Stepwise mutation of a nanobody against a bacterial PIN domain-containing protein

The target is a bacterial PIN domain-containing protein with the sequence MRVVFDTTLLVAAARSIRGASYALLARLPDPAFQTVISVAVFTEYRAVLLRPENLRHRTAHEAEGFLDFLISTSQLQEVYFRWRPALPDPDDDLILELAVAARCRYIVTHNLRDFQGADQWGIATVTPGDFLKLIQKTT

The starting nanobody, numbered sequentially along its chain, is QVQLQESGGGLVQPGGSLRLSCAASGTDDELIFMGWYRQAPGKERELVASIYNNKKTTYAESVEGRFTISRDNVKNTLYLQMNSLKPEDTAMYYCRDFFLGSWGQGTQVTVSS

The predicted pose of the binder on its target:
């Protein structure tokens, strides 16, 4: 199944190795699911992870190494359309546009409210914890 | 706190081999993104090799084909197999967890005839 990781998942993993967000990154690549990215979403990932408050003790080189790994394990999806605006936060529109274009089954996010309405396109929103439980049952 | 301890350094002649180990403690969780750095006297630390949990590896151009990074997830231990060692490989070698930013104390490798 194809899924999109919201940026909140990456930030949470950067804060703690004990949470579901880190556990999901530790599974990549995994036959149970395929992460997808677009140029716009990856640009957002990079911008957020390189902020001083998220980088913390890491060097920029190390953060870029992780981002390169994330590209190498993800499917690149081209997105040729944009919605104006579809969600309360325009940055969340990038995530939803990718999920629709790639026909993803899930958006994995800590902010479920931000993706209300995604079910119109047959896309479920789930927390990292619930998604981890879901893929552990199938494997 | 995660603690990293390097071992396996020493004195070796050119063309020789060493295997470095990095044992991780202070966590029950796997450390998913780790690497080896080295620092020669008067130089900055440089990345030598990295490994992501599912065996995606990278190498510095100067060591590719000679060094092999590997990992034992059961023992939570990172390895660096160094073959065909050269005098320019002389440095203090450090392991690092890239995600949490933890460093080891280092192990000295000296390649000298």
């Amino acid at each position: 199944m194809r899924v999109v990781f919201d940026t909140t998942l990456l930030v949470a993993a950067a804060r703690s190795i004990r949470g579901a967000s880190y556990a999901l990154l530790a599974r990549l690549p995994d036959p149970a699911f395929q992460t997808v990215i677009s140029v716009a979403v990856f640009t957002e990932y990079r911008a957020v992870l390189l902020r001083p408050e998220n980088l913390r003790h890491r060097t920029a080189h190390e953060a870029e190494g992780f981002l390169d790994f994330l590209i190498s394990t993800s499917q690149l999806q081209e997105v040729y359309f944009r919605w104006r605006p579809a969600l309360p936060d325009p940055d969340d529109d990038l995530i939803l546009e990718l999920a629709v274009a790639a026909r993803c089954r899930y958006i994995v996010t800590h902010n479920l409210r931000d993706f209300q309405g995604a079910d119109q396109w047959g896309i479920a929103t789930v927390t990292p914890g619930d998604f981890l439980k879901l893929i552990q049952k199938t494997t | 706190q995660v603690q990293l301890q390097e071992s396996g350094g020493g004195l070796v002649q050119p063309g020789g081999s060493l295997r470095l180990s990095c044992a991780a403690s202070g966590t029950d969780d796997e450390l998913i993104f780790m690497g080896w750095y080295r620092q020669a006297p008067g130089k900055e630390r440089e990345l030598v090799a990295s490994i992501y949990n599912n065996k995606k590896t990278t190498y510095a151009e100067s060591v590719e084909g000679r060094f092999t990074i590997s990992r034992d997830n059961v023992k939570n231990t990172l390895y660096l197999q160094m073959n065909s060692l050269k005098p320019e490989d002389t440095a203090m070698y450090y392991c690092r967890d890239f995600f949490l930013g933890s460093w080891g104390q280092g192990t000295q490798v000296t390649v000298s005839s």

All structures are modelled, and every outcome is a prediction from a computed interface score, not a measurement.

Trial 1 makes p.Tyr52Arg in CDR2 of the starting design, the first template. Tyr52 packs against target Phe66 and Phe69 and hydrogen-bonds to the backbone of target Leu25. The variant is far inferior by the score. It has no reliable pose, probably because a charged side chain suits this hydrophobic patch poorly.

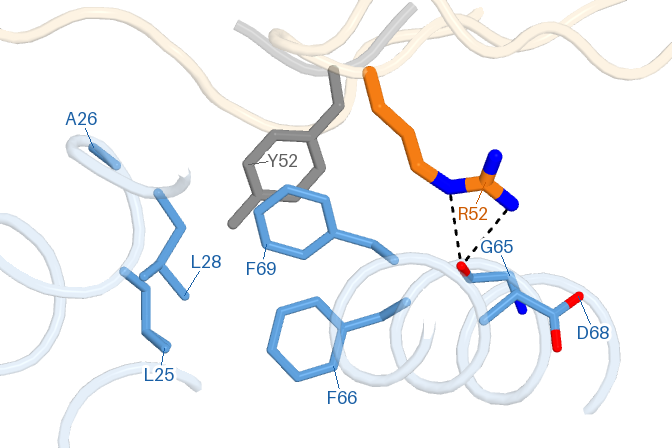
The p.Tyr52Arg site near target Leu25, Phe66 and Phe69, with the old side chain gray, the new one orange and target residues blue. The close-ups each come from a single predicted structure, whose polar contacts are dashed; a bond that most other predictions lack is treated as absent in the text.

Trial 2, p.Tyr52Glu, replaces the same tyrosine beside the two target phenylalanines. By the score it is inferior, and its placement is uncertain. With both charges disfavored, the patch appears to prefer a neutral ring.

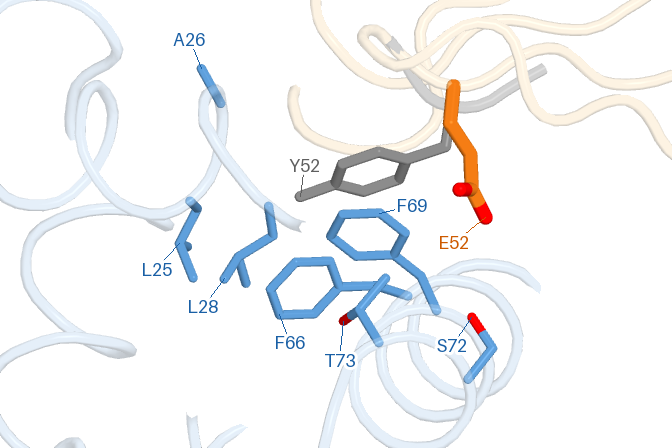
The p.Tyr52Glu site near target Leu25, Phe66 and Phe69.

Trial 3 is p.Leu31Pro/p.Tyr52Leu, again replacing that ring and also a CDR1 leucine that grazes target Ile17 and Tyr22. The pair scores as inferior and yields no dependable complex. Leucine may be too short to stand in for tyrosine, or proline may distort the loop.

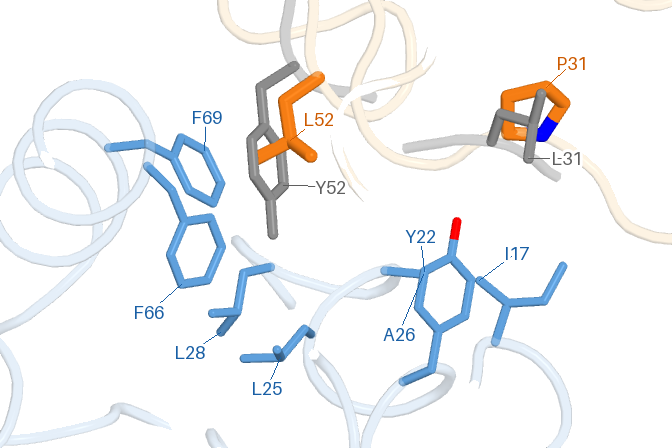
The p.Leu31Pro/p.Tyr52Leu sites with target Ile17, Tyr22, Phe66 and Phe69.

Trial 4 introduces p.Phe98Pro/p.Phe99Tyr in CDR3. Phe98 rests on target Glu62, while Phe99 packs against target Ala13, Tyr22, Leu25 and Phe66 and makes a backbone hydrogen bond to target Arg58. The result is inferior by the score, with the pose unresolved. Either a constrained backbone or a hydroxyl in a nonpolar pocket could be responsible.

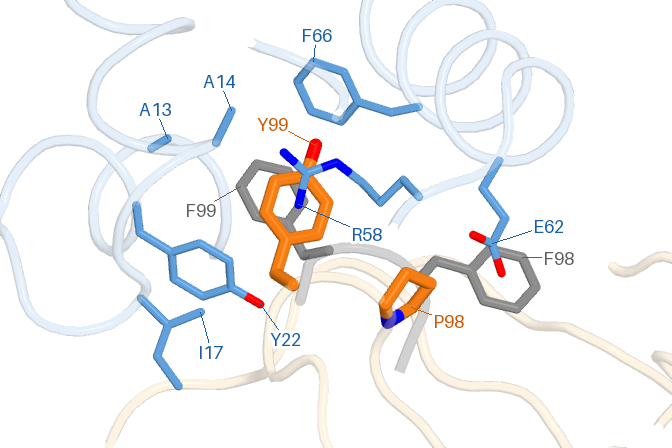
The p.Phe98Pro/p.Phe99Tyr sites with target Ala13, Tyr22, Glu62 and Phe66.

Trial 5, p.Phe98Asp, changes only the ring lying on target Glu62. The score marks it as far inferior. No convincing pose emerges, plausibly because the two carboxylates repel.

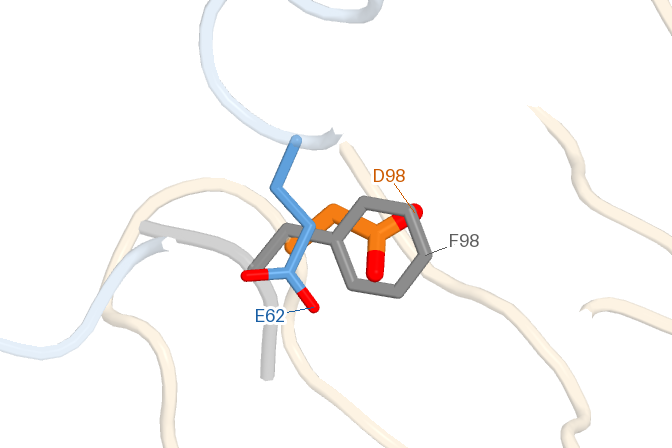
The p.Phe98Asp site beside target Glu62.

Trial 6, p.Phe98Gln, changes the same neighbor of target Glu62. It is superior by the score and becomes the template. Gln98 keeps the packing and adds a hydrogen bond to Glu62, suggesting that a long, neutral donor suits this acid. Elsewhere, CDR1 gains contacts with target Ile17, Tyr22 and Phe66, while binder Tyr52 loses its hydrogen bond and binder Phe33 and Leu47 lose some packing.

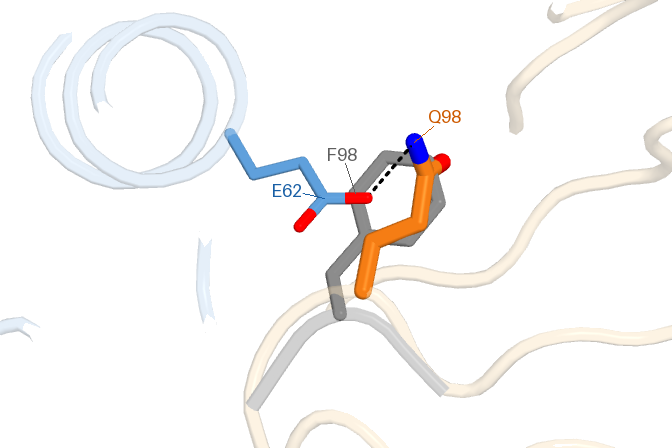
The p.Phe98Gln site beside target Glu62.

Trial 7 is p.Arg96Lys/p.Phe99Leu in CDR3. Arg96 forms a salt bridge with target Glu62 and a hydrogen bond to the backbone of target His57; Phe99 sits among target Ala13, Ala14, Tyr22 and Phe66. This combination is inferior by the score. Lys96 retains the salt bridge but not the His57 bond, and Leu99 no longer reaches Ala13. Either loss may matter.

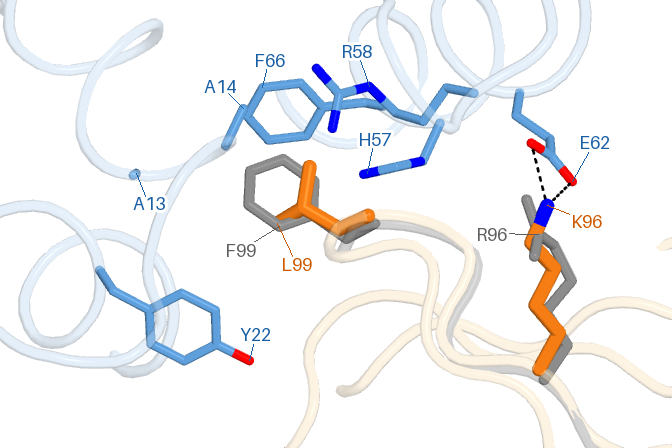
The p.Arg96Lys/p.Phe99Leu sites with target Ala13, Tyr22, His57 and Glu62.

Trial 8 makes p.Asn53Pro in CDR2, where the asparagine hydrogen-bonds to the backbone of target Ala26 and Leu28 and touches target Phe69. The score places it below the template, as inferior. Pro53 still meets Phe69 but cannot donate hydrogen bonds, which likely explains the decline.

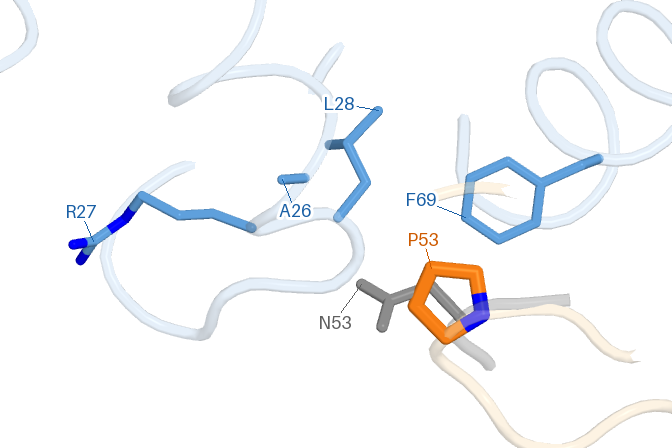
The p.Asn53Pro site with target Ala26, Leu28 and Phe69.

Trial 9 introduces p.Glu30Arg/p.Leu31Lys in CDR1. The Glu30 backbone bonds to target Tyr22, and Leu31 only brushes target Ile17 and Tyr22. Superior by the score, the pair is carried forward. Arg30 keeps the backbone bond and Lys31 remains peripheral, but the pose shifts: binder Phe33 gains packing on target Tyr22, Leu25 and Phe66, while binder Thr27, Asp29 and Ile32 each lose a contact. The repositioning may account for the gain, which cannot be assigned to either mutation.

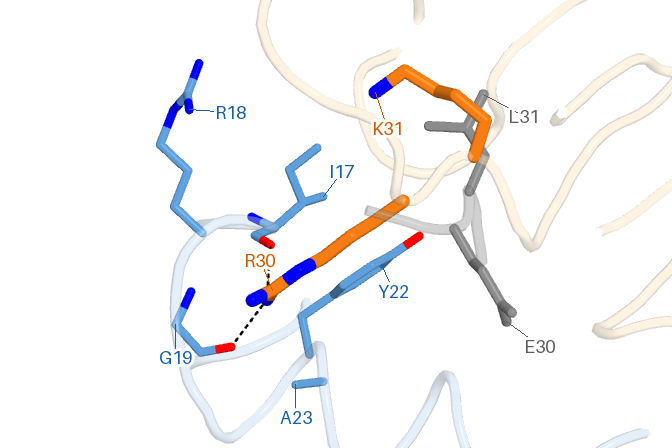
The p.Glu30Arg/p.Leu31Lys sites near target Ile17 and Tyr22, with the old binder superposed on the new pose.

Trial 10, p.Gln98Gly, removes a side chain that packs on target Glu62. The variant is far inferior by the score and cannot be placed with confidence. Glycine presumably gives up that packing and loosens CDR3.

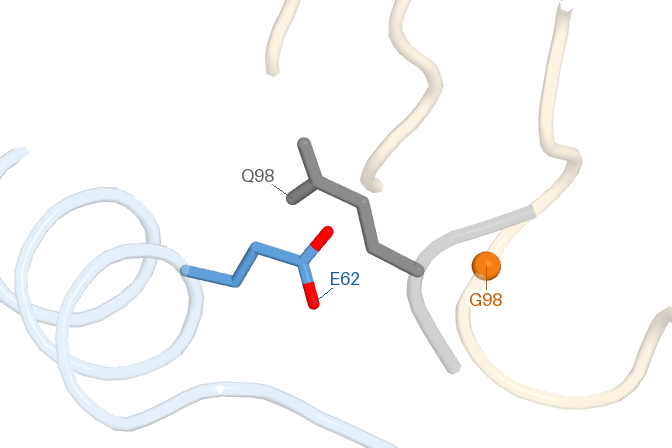
The p.Gln98Gly site beside target Glu62, with the variant superposed on the template's pose.

Trial 11 makes p.Phe33Gln in CDR1, replacing a ring that contacts target Tyr22, Leu25, Phe66 and Phe69. The score rates it superior, and it becomes the template. Gln33 touches Phe66 and hydrogen-bonds to the backbone of target Glu62, while binder Ile32 gains packing on target Tyr22, Leu25 and Phe66. Removing the ring may make room for Ile32, outweighing the loss of binder Tyr52's contact with Phe66 and binder Phe99's bond to target Arg58.

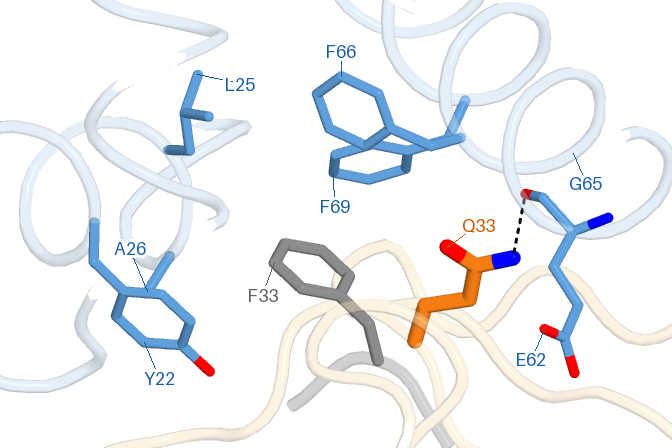
The p.Phe33Gln site with target Tyr22, Leu25, Glu62, Phe66 and Phe69.

Trial 12 is p.Asp29Glu/p.Gly101Leu. Asp29 in CDR1 lies against target Ile17, and Gly101 in CDR3 skims target His57 and Arg58. Together the mutations are far inferior by the score. Glu29 makes no lasting contact, whereas Leu101 packs on both His57 and Arg58. These contacts do not explain so large a drop.

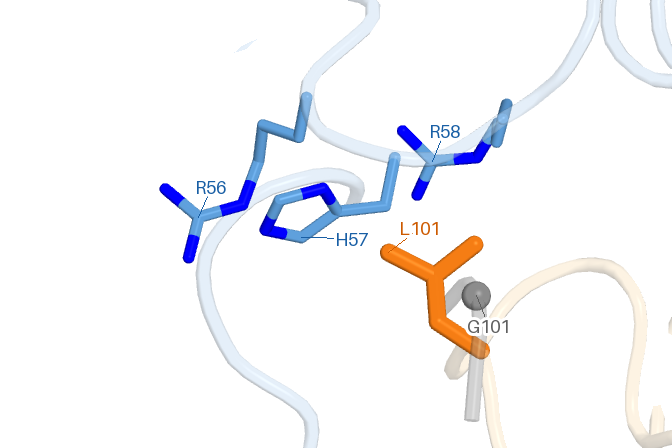
The p.Gly101Leu site with target Arg56, His57 and Arg58.

Trial 13 introduces p.Ile32Thr/p.Arg96Leu. Ile32 covers target Tyr22, Leu25, Ala26, Phe66 and Phe69 and has a backbone bond to Tyr22; Arg96 engages target His57 and Glu62. The score is far inferior, and no trustworthy pose results. Reduced hydrophobic bulk, loss of the salt bridge, or both are likely causes.

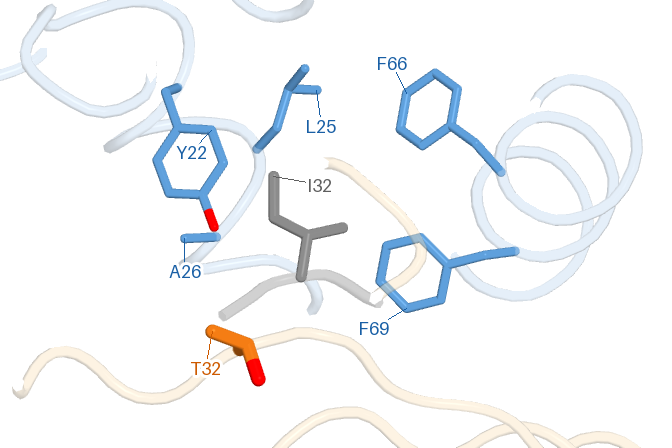
The p.Ile32Thr site with target Tyr22, Leu25, Ala26, Phe66 and Phe69.

Trial 14, p.Asp29Leu/p.Asn53Val, alters the residue against target Ile17 and the one bonded to the backbone of target Ala26 and Leu28. It proves far inferior by the score, leaving the binding mode uncertain. Like proline, valine has no side-chain donor, although Leu29 may share responsibility.

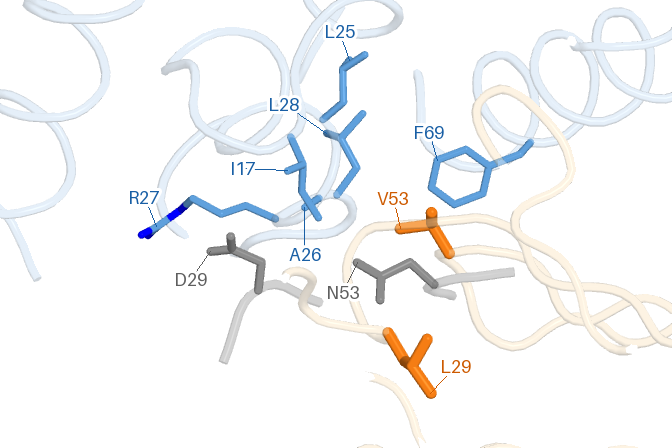
The p.Asp29Leu/p.Asn53Val sites with target Ile17, Ala26 and Leu28, with the variant superposed on the template's pose.

Trial 15 is p.Lys31Ser/p.Ile32Met. Lys31 lightly touches target Ile17 and Tyr22, and Ile32 spans the hydrophobic patch formed by target Tyr22, Leu25, Ala26, Phe66 and Phe69. By the score, the variant is inferior. Ser31 stays marginal, and Met32 loses Phe69 and the backbone bond to Tyr22. Binder Arg30 trades its bond to Tyr22 for one to Ala26. Branched isoleucine may seat the loop better than flexible methionine, though the serine could contribute.

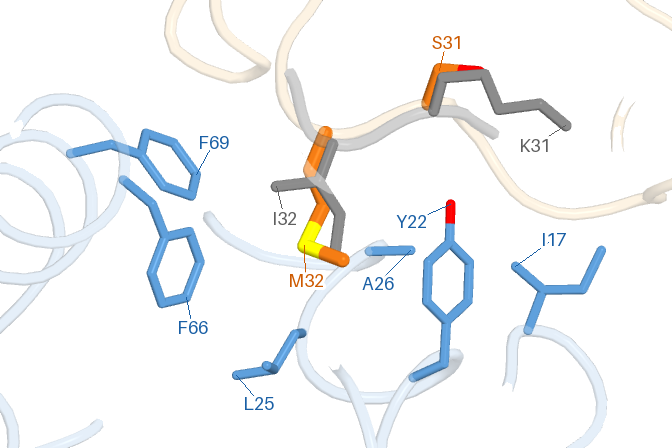
The p.Lys31Ser/p.Ile32Met sites with target Ile17, Tyr22, Leu25 and Phe69.

Trial 16 makes p.Gln33Ser/p.Asn54Ser. Gln33 contacts target Glu62 and Phe66; Asn54 in CDR2 packs on target Pro29, Phe69 and Thr73 and hydrogen-bonds to target Ser72. The score is essentially unchanged, and the template is retained. Neither serine holds a stable contact, but binder Tyr52 regains target Phe66 and binder Phe99 its bond to target Arg58. These may compensate, and the earlier gain at position 33 may owe more to removing phenylalanine than to adding glutamine.

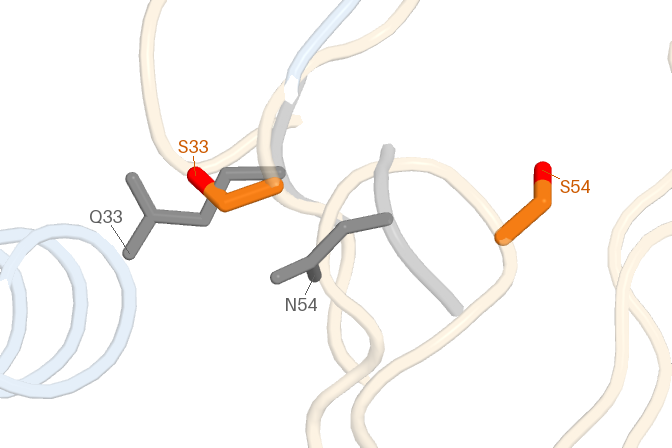
The p.Gln33Ser/p.Asn54Ser sites, with the old binder superposed on the new pose and no target residue near enough to draw.

The best design is that of trial 11, carrying p.Glu30Arg/p.Leu31Lys/p.Phe33Gln/p.Phe98Gln. It is far superior to the starting design by the score, and its interface is confidently predicted. Its sequence is QVQLQESGGGLVQPGGSLRLSCAASGTDDRKIQMGWYRQAPGKERELVASIYNNKKTTYAESVEGRFTISRDNVKNTLYLQMNSLKPEDTAMYYCRDQFLGSWGQGTQVTVSS

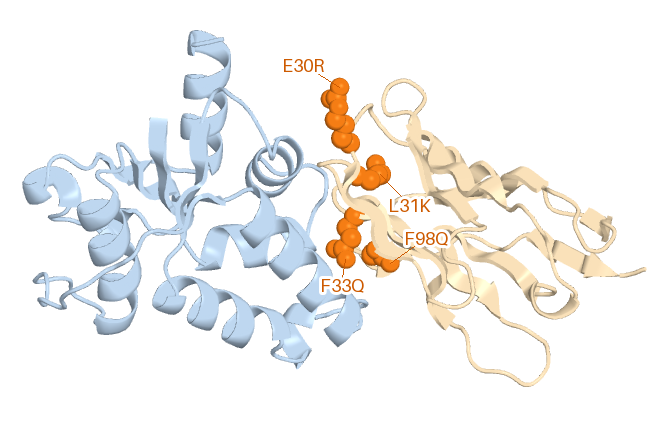
The final complex, with the target pale blue, the binder pale orange and side chains that differ from the start as orange spheres.

The predictions favor a binder that covers the target's hydrophobic helical face with Ile32, Phe99 and Leu100, and sets the Tyr52 ring against target Gly65 and Phe69. Around target Glu62 they favor polar partners: binder Arg96 for the salt bridge, framework Tyr37 for a hydrogen bond, and a long, neutral side chain at 98, where glutamine is the best of those tried. Binder Asn53 supplies a donor to the target backbone at Ala26 and Leu28. Position 33 does better with glutamine than phenylalanine, the binder's Arg30 and Lys31 are favored as a pair, and serines at 33 and 54 are tolerated together.

The predictions argue against charge at binder position 52, aspartate or glycine at 98, and proline at 53. Replacing binder Asp29, Ile32, Arg96, Phe99 or Gly101 is also disfavored, though less certainly, because each was changed only alongside another mutation.